Client: How does a small protein grip a surface that mixes greasy methionine and leucine with charged glutamates and polar loops? The target is an archaeal phosphoribosylformylglycinamidine synthase, possibly one domain of it.

Target sequence: MSTVEMVVGLKIPDGTALSAKQALREMGFAELGGLARYAYYSFDIEGDAGQFREKISDADILVNANKHTVSFEVPTEGTSVLVQDREKPIGLMNTLRERLGMKEIRGMDAGTLWVLSIEGNARKESARKMAEELLANVHYQRYTVM

Starting minibinder: DEILVRVASSLAEFVPAFRELKRRHAELIARDPSARPSITVQFGRRDDGTPDAVIEYRGPPPPR

This is the structural model for those sequences.
Amino acid sequence: MSTVEMVVGLKIPDGTALSAKQALREMGFAELGGLARYAYYSFDIEGDAGQFREKISDADILVNANKHTVSFEVPTEGTSVLVQDREKPIGLMNTLRERLGMKEIRGMDAGTLWVLSIEGNARKESARKMAEELLANVHYQRYTVM
Amino acid sequence: DEILVRVASSLAEFVPAFRELKRRHAELIARDPSARPSITVQFGRRDDGTPDAVIEYRGPPPPR
């Protein structure tokens, strides 16, 4: 059993990320110099990870090749906030397994990965505050600062 | 279920509106967690190109 992580971004400038950055700066986070947004997926799979990467990148319900970029390496530059629903994405996993035939998927998580360019020294504490203020709804989501 | 739509003409107007709705949402959750109220923010643009935001609320009317 292996774990495959996938991030999906936009090929064009991300208006949602831009507006979220502007909102955070208006909320008082002047240290926020950049903000990028990716859809995040994690899969626990049986079988060959390379074959799975090829199959999952063609899954139209996750990736539109005309609009999206796909990477199997989670960005490590800057400070990141991963926001995930507390509830597992059971409906999405069932669609991938049953309708798209990807029975090798044994477990799955989904979320939004925010990549923050933060000026100054207390970058992780600043990211935590931004998650609490805007990036996560802590009543229904959990977040991880990385 | 009731949808409360808020439109902000500027990010300065968005910030206090969003903070107030979050406060009311937290009060509603404390009173009736089974209602499962949710807040979603969708950013867009008006016809004149200025930023716009829609705050979508789903659940019983929040307290005033």

Consultant: It has to cover the nonpolar parts without stranding polar groups away from water. Every structure and change in binding here is predicted, not measured.

The binder's first helix lays Leu11, Phe14, Val15 and Phe18 across target Gln22, Ala23, Glu26, Met27 and Leu134, then reaches target His139 with His25 and Ile29. Its second strand rests Phe43 on target Ser19 and Ala20. Each trial edits the template, meaning the best binder so far.

Client: If we swap in Arg19Lys + Pro37Arg, does the binder hold on any differently?

Consultant: Yes, it is predicted to lose hold, with no reliable placement on the target. Helix residue Arg19 packs on target Met27, hydrogen-bonds to its backbone and forms a salt bridge with Glu133. Loop residue Pro37 makes a backbone hydrogen bond to target Tyr140. Lysine keeps the charge but offers fewer donors, and losing proline may loosen the loop.

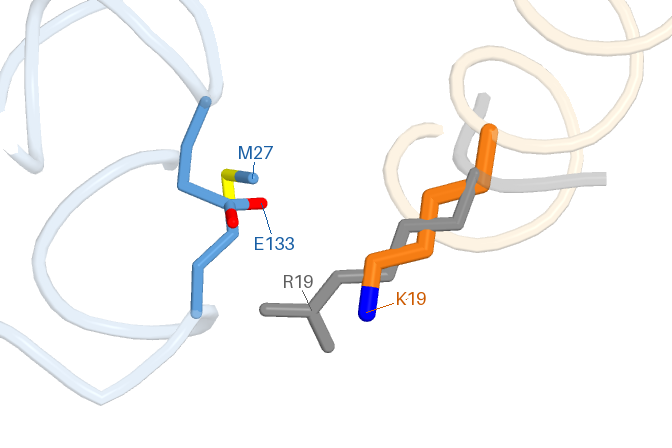
Arg19Lys beside target Met27 and Glu133, with the old side chain gray, the new one orange and target residues blue. The close-ups each come from a single predicted structure, whose polar contacts are dashed; a bond that most other predictions lack is treated as absent in the text.

Client: Would Arg19Asn + Ala26Ser make the binder better?

Consultant: Probably not; it looks worse, and its docking is uncertain. Asparagine lacks arginine's reach and charge for target Glu133. Binder Ala26 has no steady contact, though serine there could weaken the helix.

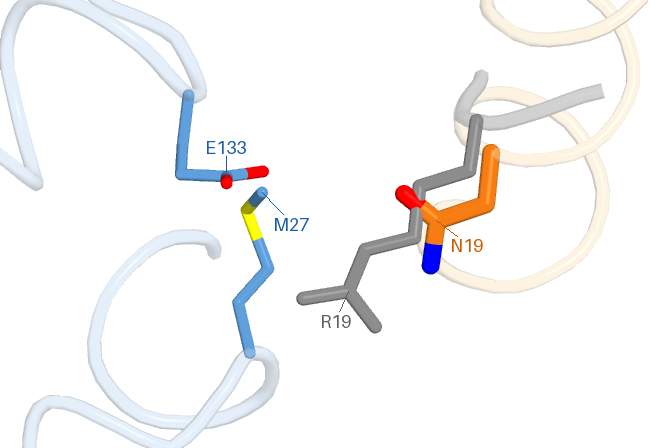
Arg19Asn with target Met27 and Glu133.

Client: Where does Phe14His + Phe43Ser land relative to the template?

Consultant: Below it in the prediction, without a dependable pose. Phe14 covers target Ala23 and Leu134, while Phe43 covers Ser19 and Ala20. Smaller, polar replacements presumably leave that surface poorly covered.

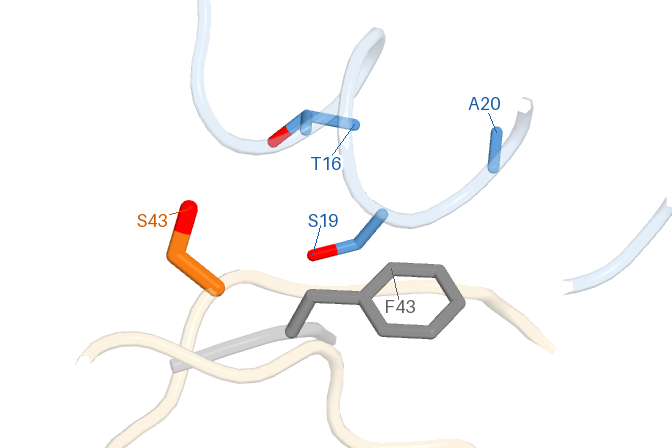
Phe43Ser, laid onto the earlier design's pose, with target Thr16, Ser19 and Ala20.

Client: If the binder carried Phe18Met + Pro37Ile, would binding get stronger?

Consultant: No, it is expected to weaken, and no clear complex emerges. Phe18 lies against target Met27 and Leu134; methionine is greasy too, but lacks a rigid, flat face. The loop also loses its proline, so either edit could be responsible.

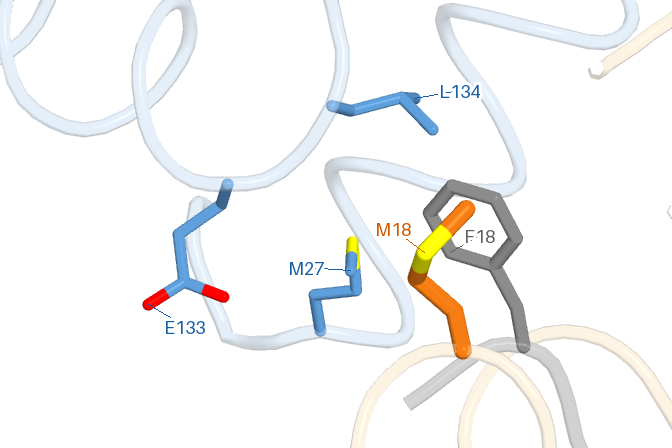
Phe18Met with target Met27, Glu133 and Leu134.

Client: What happens to binding with Phe14Tyr + His25Ile?

Consultant: It likely goes down, with the placement unresolved. Tyrosine may push a hydroxyl into Phe14's nonpolar contact with target Ala23 and Leu134. Isoleucine, meanwhile, replaces a polar ring that rests on target His139.

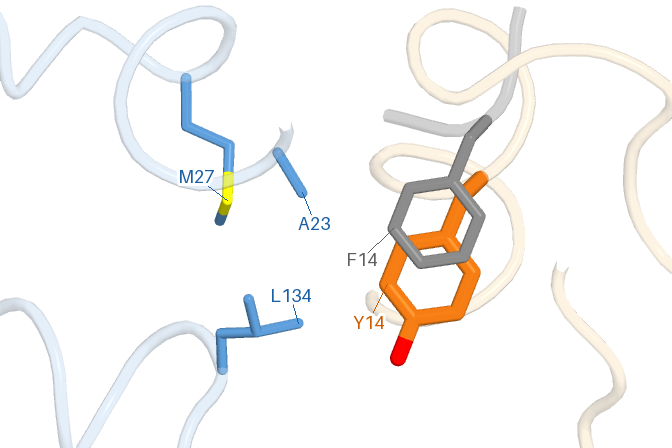
Phe14Tyr with target Ala23, Met27 and Leu134.

Client: Does swapping in Phe18Asn + Arg19Leu change the binder's hold?

Consultant: Yes, the modelled hold weakens, and the docking is unreliable. Asparagine puts a polar group where a ring covers target Met27 and Leu134, and leucine cannot supply arginine's hydrogen bond or salt bridge. Each seems mismatched to its surroundings.

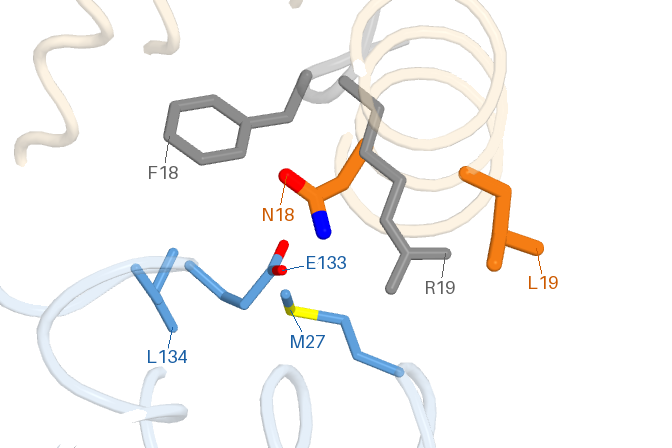
Phe18Asn + Arg19Leu with target Met27, Glu133 and Leu134.

Client: Would His25Glu + Ala53Tyr improve the binder?

Consultant: Probably, yes, so this becomes the template. Glu25 rests on target His139 as histidine did. On the third strand, Ala53 has no steady contact, whereas Tyr53 packs against target Ser19 and hydrogen-bonds to it. That added reach plausibly helps, though the edits are not separated. Binder Phe14 loses target Leu134, and binder Lys22 loses its bond to the target's Glu133 backbone.

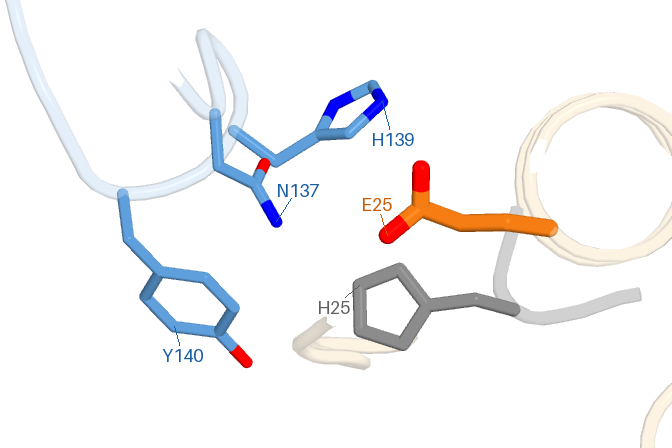
His25Glu with target Asn137, His139 and Tyr140.

Client: Where does Glu27Asp + Thr50Ser stand against the template?

Consultant: Below it, as computed. Neither binder position touches the target steadily, before or after, so the contacts offer no explanation. Aspartate's poorer fit to helices is one possibility.

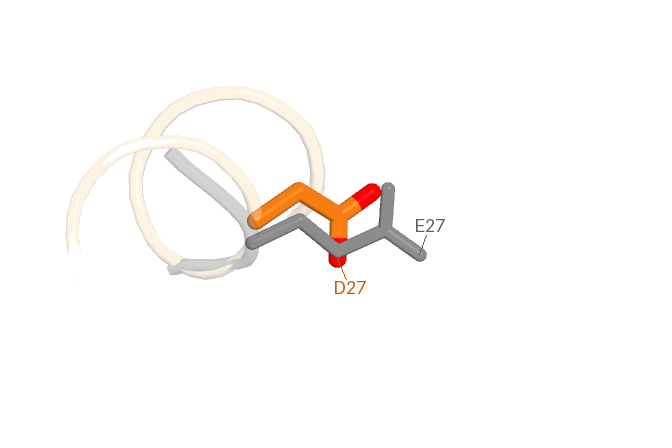
Glu27Asp, with the old binder laid onto the new pose and no target residue near enough to draw.

Client: With Leu11Lys + Tyr53Leu, would binding get stronger?

Consultant: No, it is predicted to weaken instead. Leu11 touches target Gln22, Ala23 and Glu26; lysine keeps only Glu26. Leu53 merely grazes target Ser19 and Ala23, with no hydroxyl to hydrogen-bond. Binder Phe43 also loses target Ala23, and Lys22's restored bond to the target's Glu133 backbone apparently cannot compensate.

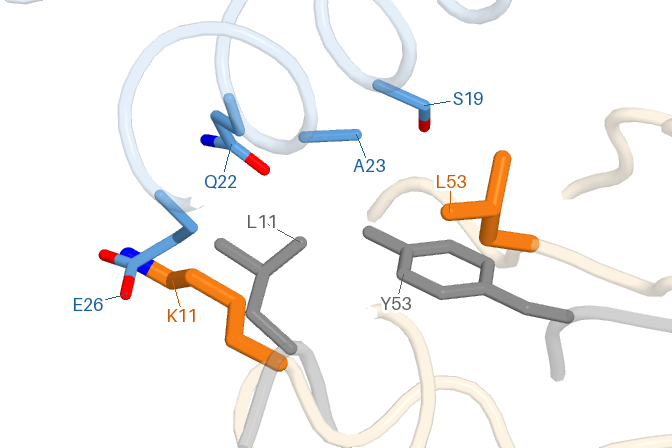
Leu11Lys + Tyr53Leu with target Ser19, Gln22, Ala23 and Glu26.

Client: What happens to binding with Lys22Arg + Arg36Ser?

Consultant: It likely falls. Arg22 keeps lysine's hydrogen bond to the target's Glu132 backbone and adds one to Ala136. Loop position 36 only brushes target Tyr140 either way. However, binder Phe43 loses its packing on target Ala23, and Tyr53 its packing on Ser19, which may outweigh the added bond.

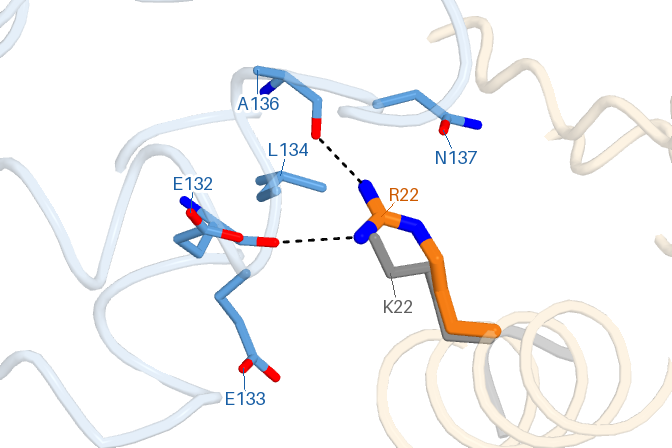
Lys22Arg with target Glu132, Glu133, Leu134, Ala136 and Asn137.

Client: If we swap in Glu25Asn + Phe43Thr, is the hold any different?

Consultant: Yes, it is predicted to be far weaker, with no trustworthy pose. In this template Phe43 spans target Thr16, Ser19, Ala20, Ala23 and Leu134, probably too much surface for threonine. Asparagine also shortens the side chain that meets target His139.

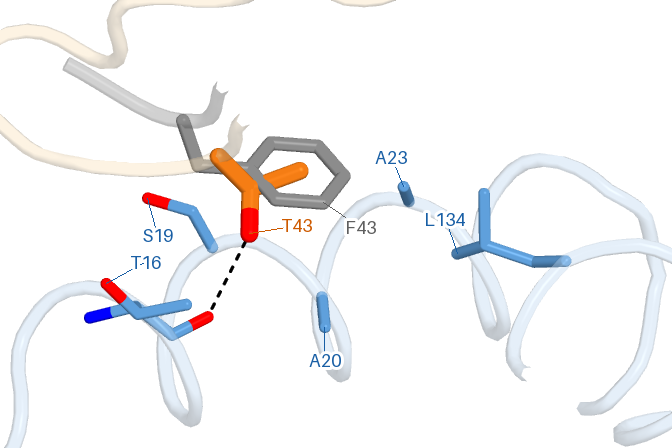
Phe43Thr with target Thr16, Ser19, Ala20, Ala23 and Leu134.

Client: Would Val15Trp + Arg36Leu make the binder better?

Consultant: Probably not; it looks much worse, and the complex is uncertain. Val15 sits against target Glu26 and Met27, where tryptophan may be too bulky. Arg36 has little contact to lose, but leucine could alter its loop.

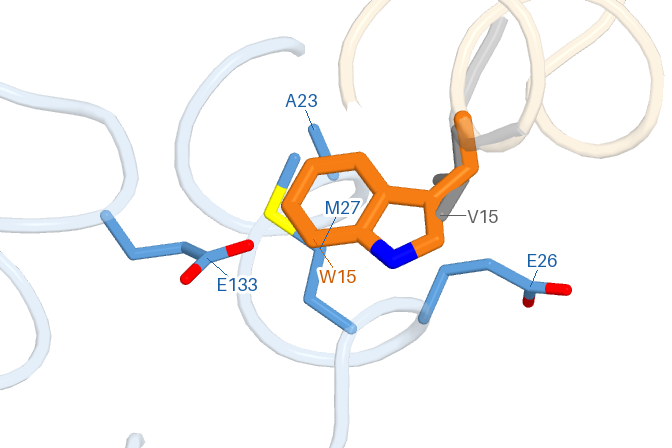
Val15Trp, laid onto the earlier design's pose, with target Ala23, Glu26, Met27 and Glu133.

Client: Where does Arg19Tyr + Glu25Asp land?

Consultant: Far below the template in the prediction, with no settled placement. Tyrosine cannot form the salt bridge to target Glu133 and may miss the Met27 backbone. Aspartate keeps Glu25's charge but has less reach toward target His139.

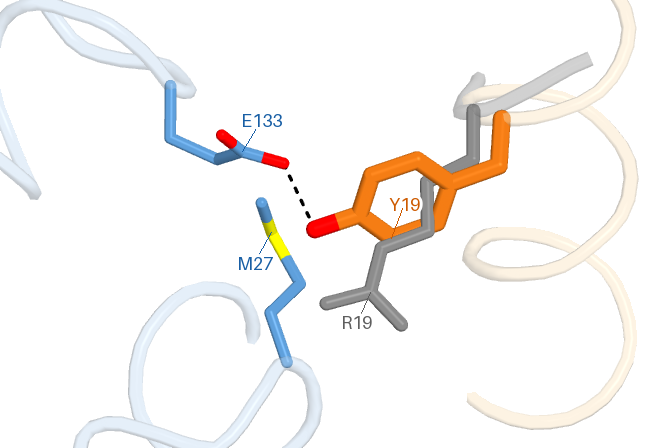
Arg19Tyr with target Met27 and Glu133.

Client: If the binder carried Phe43Asn + Tyr53Thr, would it bind more strongly?

Consultant: No, binding is expected to weaken sharply, and the docking is doubtful. Both strands give up an aromatic ring near target Ser19. Short polar side chains probably replace neither Phe43's broad packing nor Tyr53's long-reaching hydrogen bond.

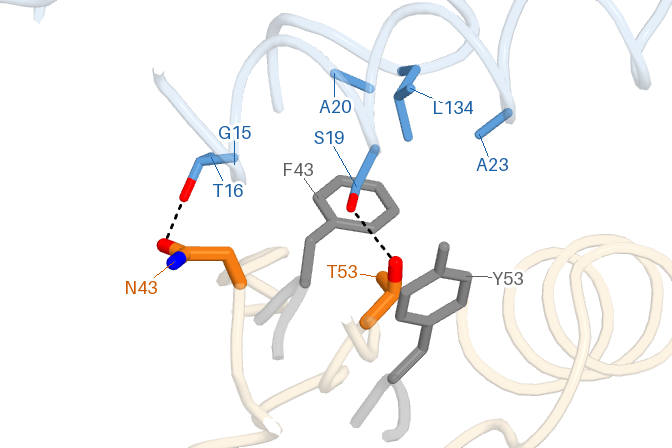
Phe43Asn + Tyr53Thr with target Thr16, Ser19, Ala20, Ala23 and Leu134.

Client: What happens to binding with Phe18Glu + Phe43Lys?

Consultant: It likely drops a long way, and no convincing complex forms. Both rings touch target Leu134, and Phe18 also covers Met27. Burying charges there would cost them their water with little in return.

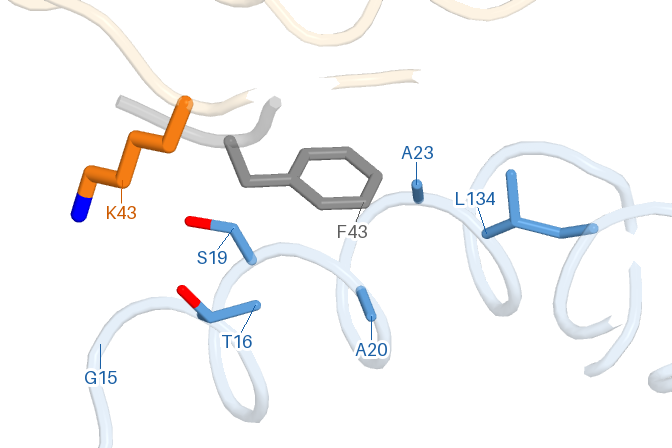
Phe43Lys, laid onto the earlier design's pose, with target Thr16, Ser19, Ala20, Ala23 and Leu134.

Client: Does swapping in Leu11Ala + Asp52Thr change the hold?

Consultant: Yes, it is predicted to hold on far better, and this becomes the template. Ala11 keeps target Gln22 and Glu26 but gives up Ala23. Thr52 just brushes target Ser19, where aspartate had no steady contact. Binder Phe14 regains target Leu134, and binder Ile39 and Phe43 gain backbone hydrogen bonds to target Asn137 and Thr16, respectively. Glu25 loses target His139, and Phe43 loses Ala23. Smaller alanine may let the binder settle differently, and threonine suits a strand, but neither can take sole credit.

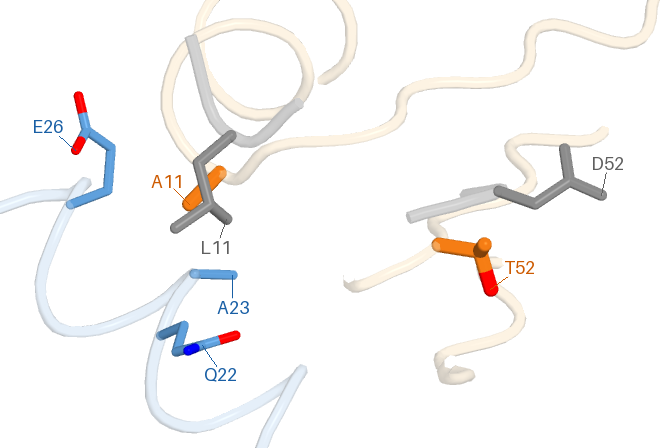
Leu11Ala + Asp52Thr with target Gln22, Ala23 and Glu26.

Client: Would Phe14His + Arg45Glu improve the binder?

Consultant: Probably not; it looks far worse. His14 loses target Leu134 and scarcely meets Ala23. On the second strand, Arg45 packs on target Gly15 and Leu18 and hydrogen-bonds to Ser19 and Gln22; shorter, acidic glutamate only skims Gly15. Binder Tyr53 gains a bond to target Gln22 but loses Ala23. Both edited sites shed contacts, so both may contribute.

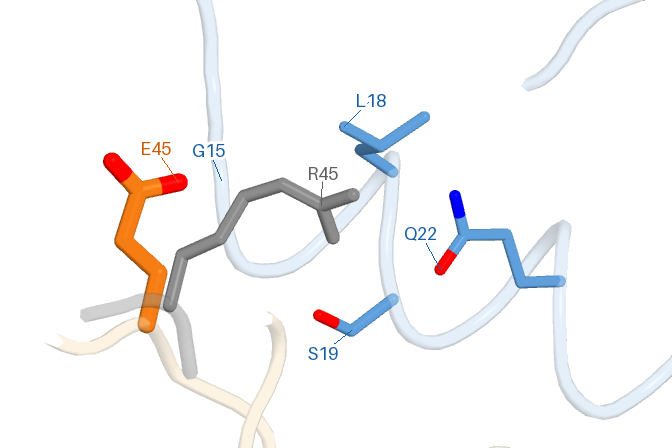
Arg45Glu with target Gly15, Leu18, Ser19 and Gln22.

Client: Where does Ala26Asp + Ile39Leu land relative to the template?

Consultant: Above it in the prediction, so both edits are kept. Asp26 hydrogen-bonds to target His139, where alanine had no steady contact. Binder Glu25 returns to His139 and bonds to target Asn137, while binder Lys22 bonds to the target's Glu132 backbone. These polar gains seem to outweigh Leu39 losing the backbone bond to Asn137 and binder Ser38 leaving target Tyr140.

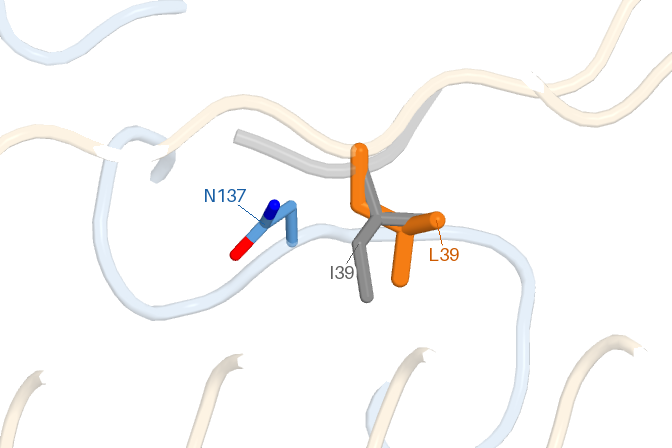
Ile39Leu with target Asn137.

Client: Which design is best overall?

Consultant: That last one, carrying Leu11Ala + His25Glu + Ala26Asp + Ile39Leu + Asp52Thr + Ala53Tyr. It is predicted to bind far better than the start, with a confidently modelled interface.

Final sequence: DEILVRVASSAAEFVPAFRELKRREDELIARDPSARPSLTVQFGRRDDGTPTYVIEYRGPPPPR

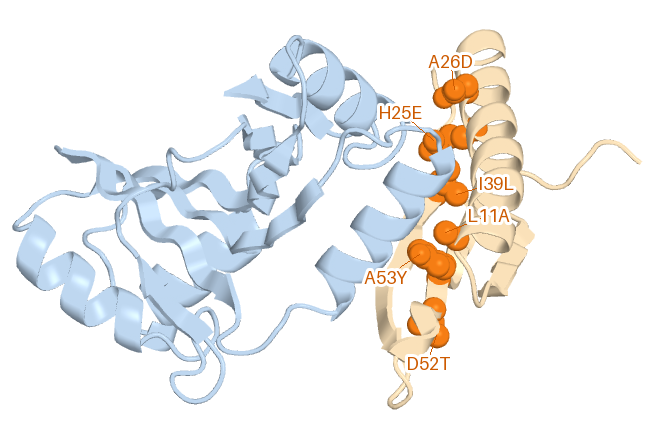
The whole final complex, with the target pale blue, the binder pale orange and side chains that differ from the start as orange spheres.

Client: So what does this target want from a binder?

Consultant: The predictions favor a nonpolar center: binder Phe14, Phe18 and Phe43 around target Leu134, compact Val15 against target Met27, and small Ala11 beside target Gln22 and Glu26.

Around it, they favor polar side chains with enough reach. Binder Arg45 and Tyr53 hydrogen-bond to target Ser19, while binder Arg19 and Lys22 meet the target backbone at Met27 and Glu132. Arg19's salt bridge is absent from the final model, so its value may lie in that backbone bond and its packing. Acidic binder Glu25 and Asp26 suit target Asn137 and His139, with binder Pro37 holding the loop by target Tyr140.

They disfavor polar or charged replacements for the central phenylalanines, bulk at binder position 15, and losing Arg19, Arg45 or Tyr53. Because every trial pairs its edits, these preferences for single positions remain inferences.